Biochemist: Which surface of the actinomycete toxin HicA does this antibody Fv cover?

Structural biologist: Its strands, the adjoining loops and the edge of a helix. All structures and binding effects here are computed and would need testing at the bench.

Biochemist: The target is: MTKQKAIIKALRKAAKARNMPFEQAPRKGGNHDIWLLDGKMIVIPRHKEIPELTTASIYKQAAEKLGKDWWK

The starting design is: VH: QVQLQESGPGLVKPSETLSLTCAVSGYSITSGDMLGWIRQPPGKGLEWIGSIIVDAPTNYNPSLKSRVTISVDTSKNQFSLKLSSVTAADTAVYYCAGSEFGSTSYLNWGQGTLVTVSS VL: QSVLTQPPSVSAAPGQKVTISCSGSSSYMVNRLVSWYQQLPGTAPKRLIYDNNKRSSGIPDRFSGSKSGTSATLGITGLQTGDEADYYCGTANRNLVFVFGGGTKLEIK

Structure prediction before any mutation:
């Protein structure tokens, strides 16, 4: 299990290092939050704790912008 | 070979609710997919109505927001549009459309269905 | 009036090239991804370009896209009579509110 806050922090740090905007779309209904990484949607479950397979999937969503294996 | 197909009544009376369904084939609707509705009045440009991101927020054109509901039924692999309190100004070709994961644009389009609002 | 501004029409001869512009406010253009759509007469729109400059699968490389500041451009080279269509740009703001440009009619003369 990985905290949602830790996933967001990793994405924010990696985006900042690459001079890319990382912004949250406004929160509304649903079970997922939407973040925009240089305009690309990154979909993150609205839970405090995220399963490891889902965490890996989120990081792979970002790989087009942040590079292959950027979280390793 | 993703295919989207609109269905619903082609004629709706003023003040009633326009209701359309989009059937999706060639892939299964899953969390994070963006699915939208776009309309085009005869001889006019494209107007975005709204989109649903599966298991995430639904977003609507601010000018239509009070009258629009978009929903998804993953068990039927379908999504739908309801537009309430219609007038003649709502006469248009209605398109359903979908995106590949993570995109904010519309890759797959239905063929469109004309809905006429008339007494 | 559309939030994204496009010229109402452009024209060119077969074999030539044309550009179609799309401009809007910072909220719809800066840090946003522009897409381009072709609508042939009597048909549904077809996405040509996404993410500012990426071609959709099956789109020939004579179609290109670019974006700078608050303006985006669709380029079409080697014009063919079959390119006669309406062309729309589109983008979403931070709130994921999507807008299309007003559309540009391309005439091949």
């Amino acid at each position: 299990m990985t905290k949602q806050k830790a996933i967001i922090k990793a994405l924010r740090k990696a985006a900042k290092a690459r001079n890319m905007p990382f912004e949250q779309a406004p929160r509304k209904g649903g079970n997922h939050d939407i973040w925009l990484l240089d305009g690309k949607m990154i979909v993150i479950p609205r839970h405090k704790e995220i399963p490891e397979l889902t965490t890996a999937s989120i990081y792979k969503q970002a790989a087009e912008k942040l590079g292959k294996d950027w979280w390793k | 070979q993703v295919q989207l197909q609109e269905s619903g009544p082609g004629l709706v009376k003023p003040s009633e609710t326009l209701s359309l369904t989009c059937a999706v084939s060639g892939y299964s609707i899953t969390s994070g997919d963006m699915l939208g509705w776009i309309r085009q009045p005869p001889g006019k440009g494209l107007e975005w109505i709204g989109s649903i991101i599966v298991d995430a927020p639904t977003n609507y054109n601010p000018s239509l927001k009070s009258r629009v509901t978009i929903s998804v039924d993953t068990s039927k692999n379908q999504f739908s549009l309801k537009l309430s309190s219609v007038t003649a100004a709502d006469t248009a070709v209605y398109y359903c459309a979908g995106s590949e994961f993570g995109s904010t644009s519309y890759l797959n389009w239905g063929q469109g269905t004309l809905v006429t609002v008339s007494s | 009036q559309s939030v994204l501004t496009q010229p109402p029409s452009v024209s060119a001869a077969p074999g030539q090239k044309v550009t179609i512009s799309c401009s809007g406010s910072s909220s719809y253009m800066v840090n946003r991804l522009v897409s381009w759509y072709q609508q042939l007469p009597g048909t549904a729109p077809k996405r040509l370009i996404y993410d500012n400059n990426k071609r959709s699968s099956g789109i020939p490389d004579r179609f290109s896209g670019s974006k700078s500041g608050t303006s985006a451009t669709l380029g079409i080279t080697g014009l063919q009579t079959g390119d006669e269509a309406d062309y729309y740009c589109g983008t979403a703001n931070r709130n994921l509110v999507f807008v299309f440009g007003g559309g540009t009619k391309l005439e091949i003369k």

Numbering is sequential along each chain, and residues without a VH or VL label belong to the target. What does VH p.Met34Phe with VL p.Arg32Gln do?

Structural biologist: That mutant is predicted to be severely damaging, so the start remains the running best. In CDR-H1, VH Phe34 lies against Met41 as the methionine did. In CDR-L1, neutral VL Gln32 loses the arginine's salt bridge to Glu23, the likelier cost.

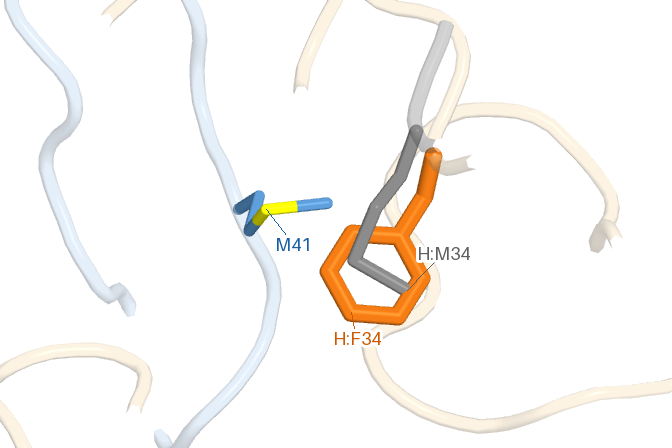
VH p.Met34Phe beside Met41, with the old side chain gray, the new orange and target residues blue. In every panel, a dashed line is a polar contact in that particular model; the description keeps to bonds found in a majority of the models.

Biochemist: And VH p.Ile53Thr with VH p.Gly102Asp?

Structural biologist: Also very damaging, by prediction. VH Ile53, in CDR-H2, covered Ile34 and Met41, while VH Gly102, in CDR-H3, hydrogen-bonded backbone to backbone with Met41. The mutant cannot be placed reliably, so its contacts are unknown. Adding polarity or charge near hydrophobic residues may be costly.

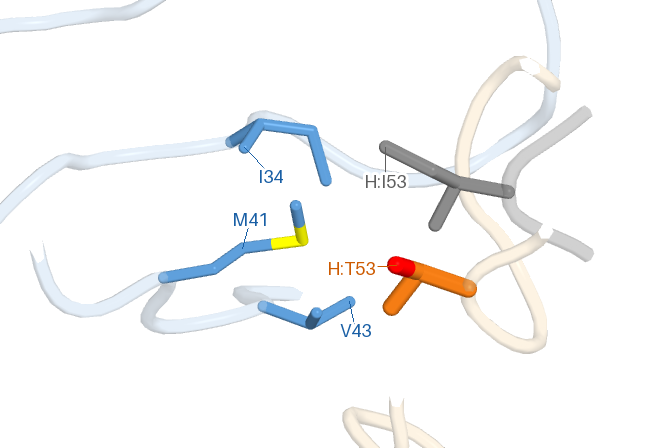
VH p.Ile53Thr with Ile34, Met41 and Val43.

Biochemist: What about VH p.Asp55Tyr and VH p.Thr58Asn in CDR-H2?

Structural biologist: They are predicted to be tolerated, without gain, and are not kept. VH Tyr55 retains the hydrogen bonds to Asn31 and His32, plausibly because its backbone makes them. VH Asn58 only grazes Lys28, which gains a hydrogen bond from VH Asn59.

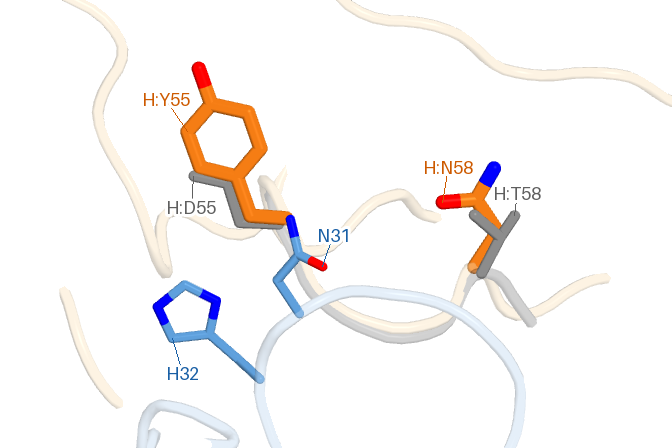
VH p.Asp55Tyr and p.Thr58Asn with Asn31 and His32.

Biochemist: VL p.Lys54Ala with VL p.Arg94Phe?

Structural biologist: The prediction is plainly damaging. VL Ala54, in CDR-L2, gives up a salt bridge to Glu64. VL Phe94, in CDR-L3, lies along Glu23 through Pro26 but loses the arginine's Glu23 salt bridge and its hydrogen bond to the Gln24 backbone. The added packing apparently cannot compensate.

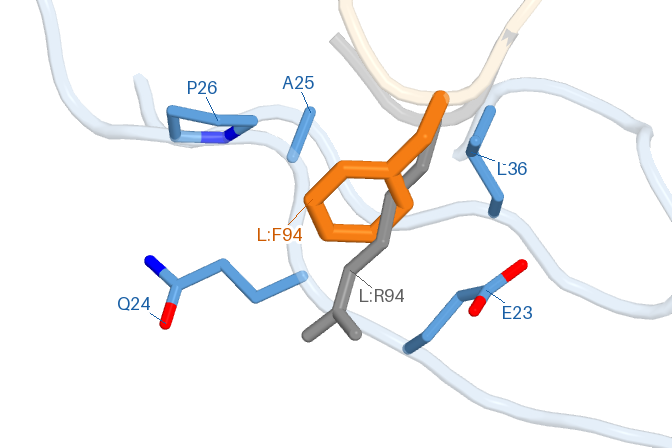
VL p.Arg94Phe with Glu23 through Pro26 and Leu36.

Biochemist: How do VH p.Ser31Pro and VL p.Asn95Asp fare?

Structural biologist: They are predicted to be advantageous and become the running best. Locally little changes: VH residue 31, in CDR-H1, still skims His32, and VL residue 95, in CDR-L3, still rests on Pro26. VH Asp55 gains hydrogen bonds to Asn31 and His32, though VL Arg94 loses its salt bridge. Proline might steady its loop, but neither swap can be credited alone.

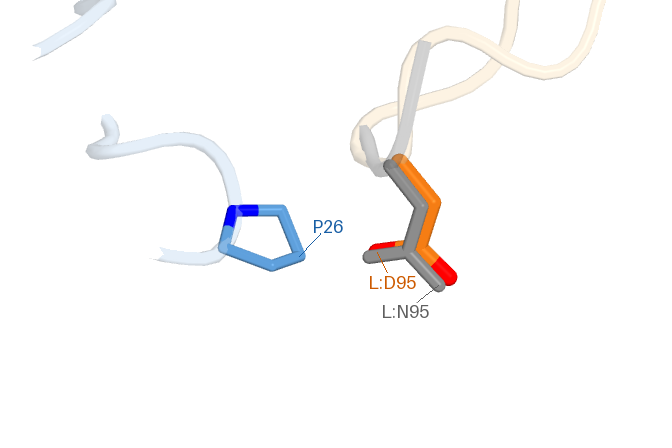
VL p.Asn95Asp beside Pro26.

Biochemist: On that background, VH p.Asp55Thr with VH p.Pro57His?

Structural biologist: Tolerated but no better in the prediction, so the running best stands. VH Thr55 still hydrogen-bonds to Asn31 and His32, with less packing. Nearby VH His57 keeps the proline's contact with Lys28 and also reaches Ile34, perhaps an even trade.

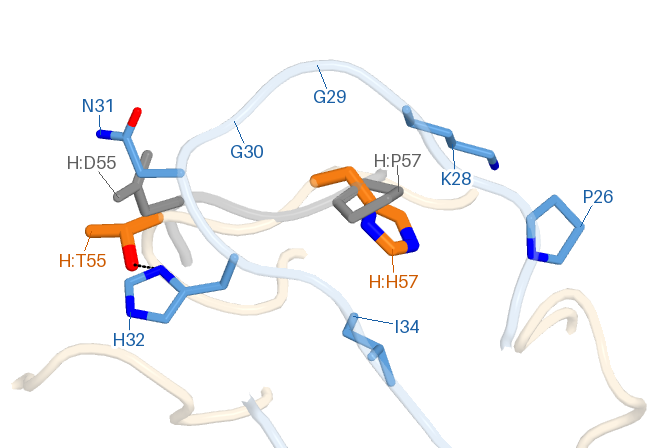
VH p.Asp55Thr and p.Pro57His with Lys28, Asn31, His32 and Ile34.

Biochemist: VH p.Phe101Gln and VH p.Ser103Asp in CDR-H3?

Structural biologist: This mutant is predicted to be clearly damaging. VH Phe101 rested on Val43 and Gln61, whereas the glutamine merely brushes Gln61. VH Asp103 is as peripheral to Met41 as the serine was, but its charge may be unwelcome there.

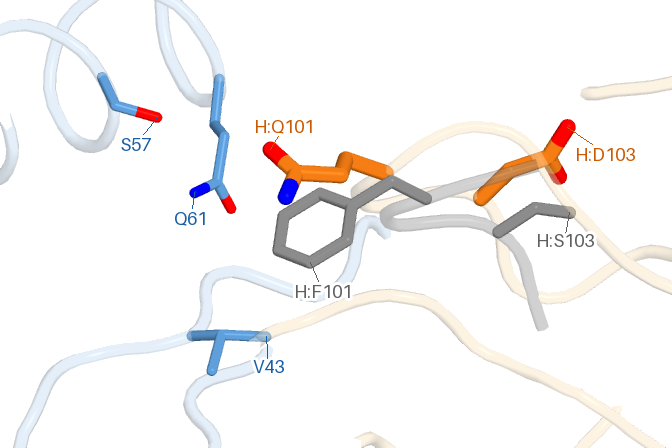
VH p.Phe101Gln and p.Ser103Asp with Val43, Ser57 and Gln61.

Biochemist: VH p.Pro31Ala with VH p.Phe101Ile?

Structural biologist: The predictions call it tolerated, level with the running best, which stays. VH Ala31 skims His32 like the proline. VH Ile101 leaves Val43 and Gln61 and only grazes Lys40, suggesting that the ring's packing is dispensable.

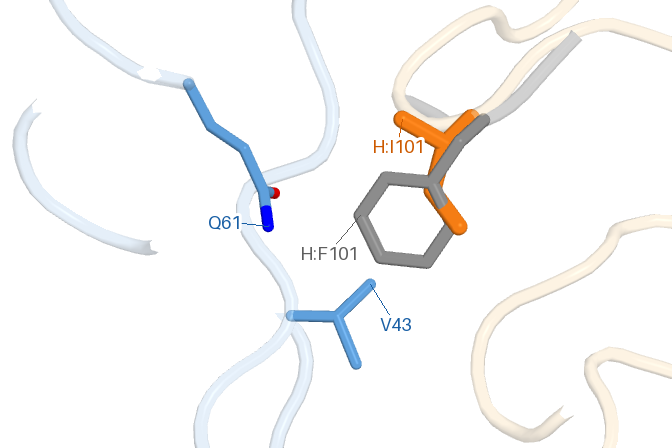
VH p.Phe101Ile with Val43 and Gln61.

Biochemist: And VH p.Phe101Leu with VH p.Tyr106Phe?

Structural biologist: Again predicted to be tolerated, with no gain to carry forward. VH Leu101 keeps Gln61 but lets go of Val43. VH residue 106, also in CDR-H3, makes no lasting target contact with or without its hydroxyl.

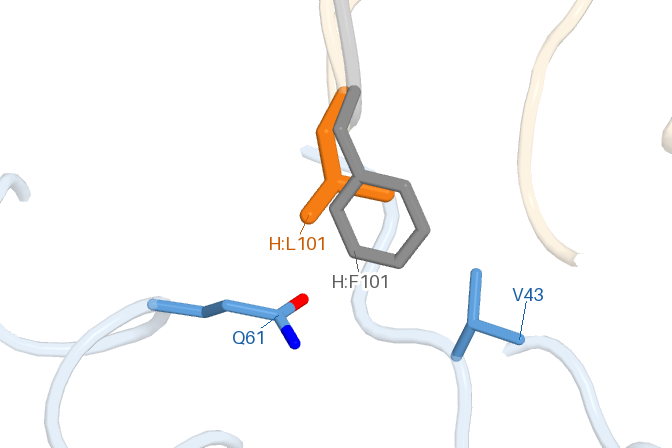
VH p.Phe101Leu with Val43 and Gln61.

Biochemist: What follows from VH p.Ile53Leu with VL p.Asn31Glu?

Structural biologist: A strongly damaging effect is predicted. VH Leu53 still covers Ile34 and Met41. VL Glu31, in CDR-L1, stays on Pro21 but brings negative charge close to Glu23. VL Arg94 regains its salt bridge, while VH Asp55 loses its added hydrogen bonds. Repulsion is plausible, though leucine's different branching could contribute.

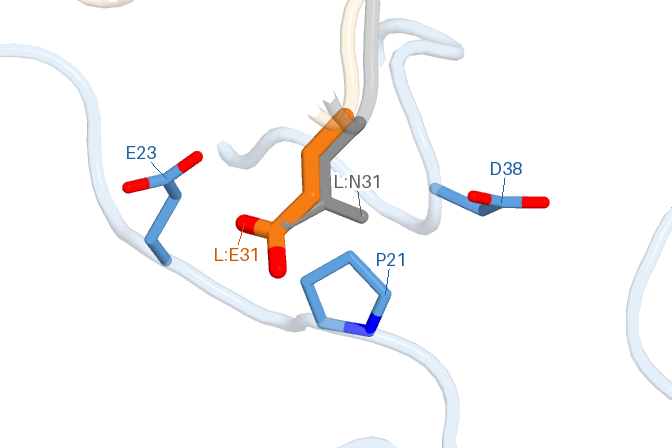
VL p.Asn31Glu with Pro21, Glu23 and Asp38.

Biochemist: VL p.Arg32His with VL p.Leu96Val?

Structural biologist: That pair is predicted to be severely damaging. VL His32 loses the Glu23 salt bridge, although VL Arg94 recovers its own. In CDR-L3, VL Leu96 sat against Ala25, Leu36 and Met41, and the shorter valine hardly reaches that hydrophobic patch. Either loss could matter.

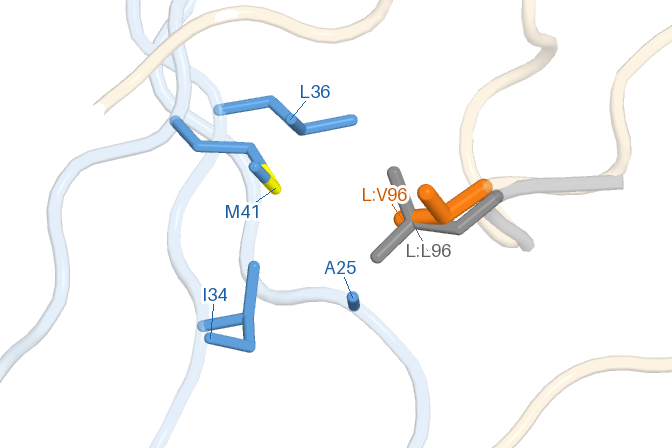
VL p.Leu96Val with Ala25, Ile34, Leu36 and Met41.

Biochemist: VH p.Pro31Gly and VL p.Asn31Asp?

Structural biologist: Plainly damaging, according to the prediction. VH Gly31 loses the light touch on His32, and VH Asp55 again sheds its added bonds. VL Asp31 stays on Pro21 but sits near Asp38. Both acids tried here approach a target acid, so repulsion may outweigh the salt bridge that VL Arg94 regains.

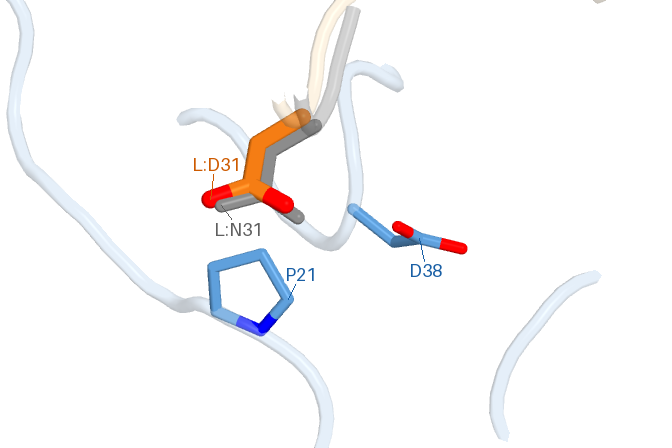
VL p.Asn31Asp with Pro21 and Asp38.

Biochemist: What about VH p.Ser103Asp with VL p.Arg94Ser?

Structural biologist: It is predicted to be heavily damaging. VL Ser94 seems too short to replace the arginine's packing on Glu23 and hydrogen bond to the Gln24 backbone. VH Asp103 still only brushes Met41, but it appears in an earlier damaging mutant and may share the blame.

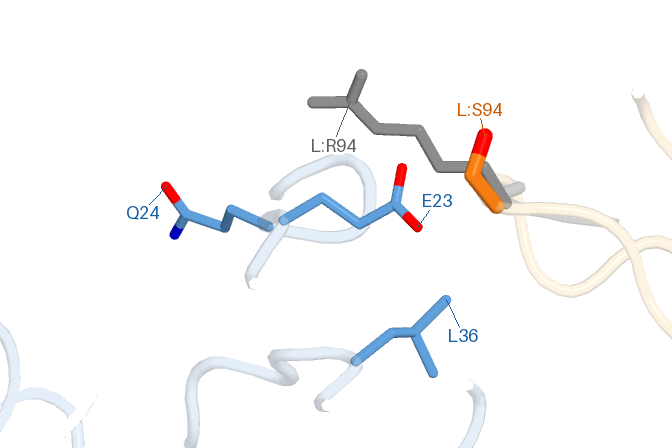
VL p.Arg94Ser with Glu23, Gln24 and Leu36.

Biochemist: VL p.Asp51Tyr with VL p.Leu96Ile?

Structural biologist: The predicted effect is clearly damaging. In CDR-L2, VL Tyr51 replaces a like-charge approach to Glu64 with hydrogen bonds to Lys40 and Glu64, which looks helpful. But VL Ile96 keeps only Leu36, losing Ala25 and Met41, and VH contacts with Asn31 and Val43 thin out. Leucine's shape may suit the patch better.

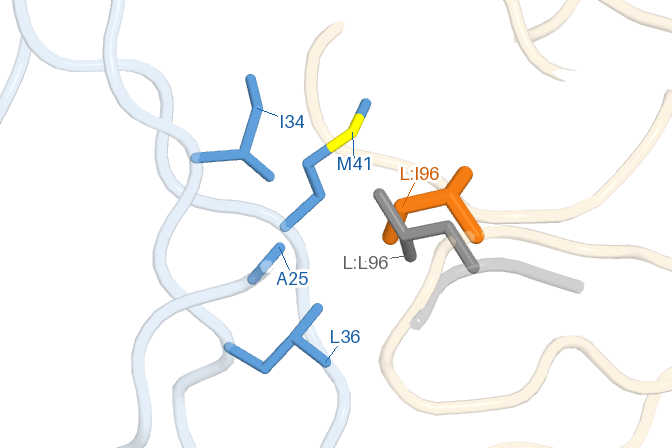
VL p.Leu96Ile with Ala25, Ile34, Leu36 and Met41.

Biochemist: VH p.Gly102Tyr with VH p.Ser103Asp?

Structural biologist: Prediction makes this very damaging. No trustworthy bound arrangement emerges, so contacts cannot explain it. A bulky ring might disrupt the glycine's backbone pairing with Met41, and VH Asp103 remains suspect.

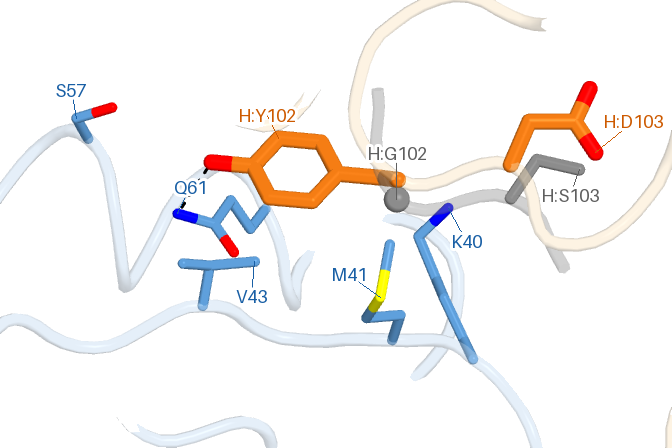
VH p.Gly102Tyr and p.Ser103Asp with Lys40, Met41, Val43, Ser57 and Gln61.

Biochemist: VL p.Leu33Met with VL p.Lys54Leu?

Structural biologist: These are predicted to be plainly damaging. VL Met33, in CDR-L1, keeps the leucine's contact with Gly39 and adds Lys65, but VL Leu54 cannot form the Glu64 salt bridge. VH Met34 and VH Thr104 also slip off Met41. Both mutants lacking VL Lys54 suffer, hinting that its charge matters.

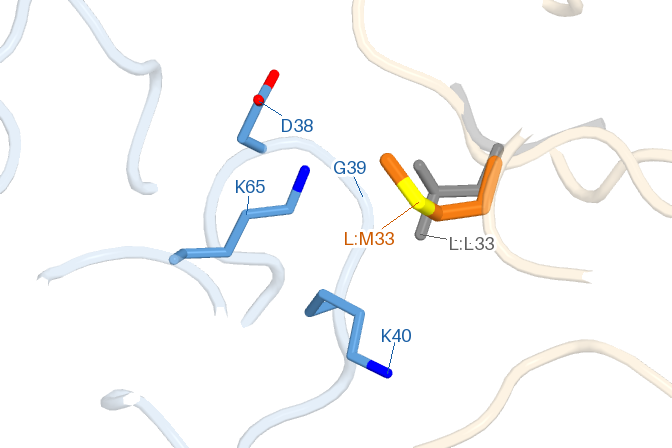
VL p.Leu33Met with Asp38, Gly39, Lys40 and Lys65.

Biochemist: VH p.Ile53Val with VH p.Gly102Asn?

Structural biologist: This mutant is predicted to be advantageous and becomes the running best. VH Val53 stays on Ile34, though it and VH Met34 lose Met41. VH Asn102 hydrogen-bonds to the Met41 backbone and nestles against Lys40 and Gln61, where glycine had no side chain to offer. VL Asp51 gains a salt bridge to Lys40, and VL Asn31 bonds to Asp38 and Gly39. A compact, neutral amide seems to fit, though the valine may help too.

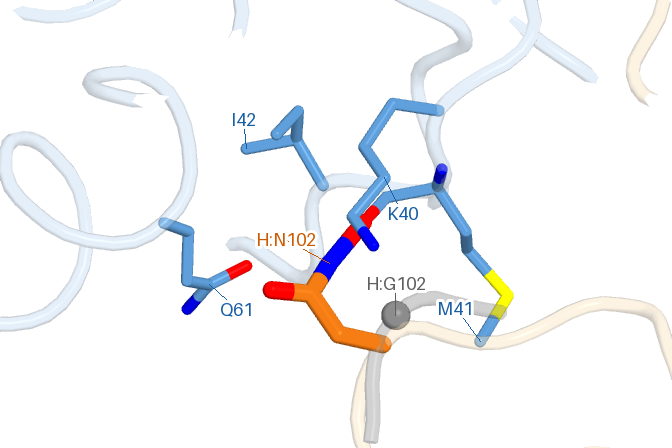
VH p.Gly102Asn with Lys40, Met41, Ile42 and Gln61.

Biochemist: From there, VH p.Pro57Gly with VH p.Phe101Lys?

Structural biologist: The pair is predicted to be advantageous, and both swaps are kept. VH Gly57 only grazes Lys28, where proline packed, and VH Lys101 gives up Val43 and Gln61. VH Asn102 gains backbone pairing with Met41 and VL Asp51 settles against Lys40, but VL Asn31 loses its new bonds and VH Thr104 leaves Met41. The contacts don't readily explain the gain.

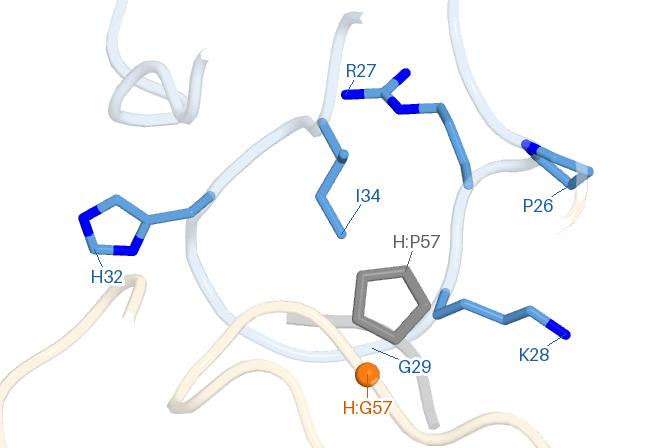
VH p.Pro57Gly with Pro26 through Gly29, His32 and Ile34.

Biochemist: Which design is best overall?

Structural biologist: That one, with a confidently modelled interface and far better predicted binding than the start. It carries VH p.Ser31Pro, p.Ile53Val, p.Pro57Gly, p.Phe101Lys and p.Gly102Asn, plus VL p.Asn95Asp.

Its sequence is: VH: QVQLQESGPGLVKPSETLSLTCAVSGYSITPGDMLGWIRQPPGKGLEWIGSIVVDAGTNYNPSLKSRVTISVDTSKNQFSLKLSSVTAADTAVYYCAGSEKNSTSYLNWGQGTLVTVSS VL: QSVLTQPPSVSAAPGQKVTISCSGSSSYMVNRLVSWYQQLPGTAPKRLIYDNNKRSSGIPDRFSGSKSGTSATLGITGLQTGDEADYYCGTANRDLVFVFGGGTKLEIK

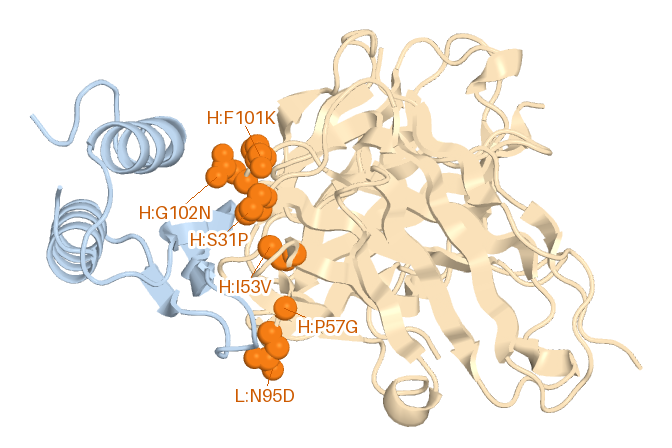
The final complex, with the target pale blue, the binder pale orange and changed side chains as orange spheres.

Biochemist: So what does HicA want from a binder?

Structural biologist: With swaps always paired, single positions are inferences. The predictions favor aliphatic side chains over Ala25, Ile34, Leu36 and Met41, particularly VL Leu96 and VH Val53. They favor backbone pairing from VH residue 55 to Asn31 and His32, and a small neutral amide at VH residue 102, bonding to Met41 and Gln61. Charges should be complementary: VL Arg32 and VL Arg94 at Glu23, VL Lys54 at Glu64, and VL Asp51 at Lys40. VH residues 55, 57 and 101 accept varied side chains. The predictions argue against removing those positive charges, shortening or rebranching VL Leu96, putting a bulky ring at VH residue 102, or adding acids at VL residue 31 or VH residues 102 and 103.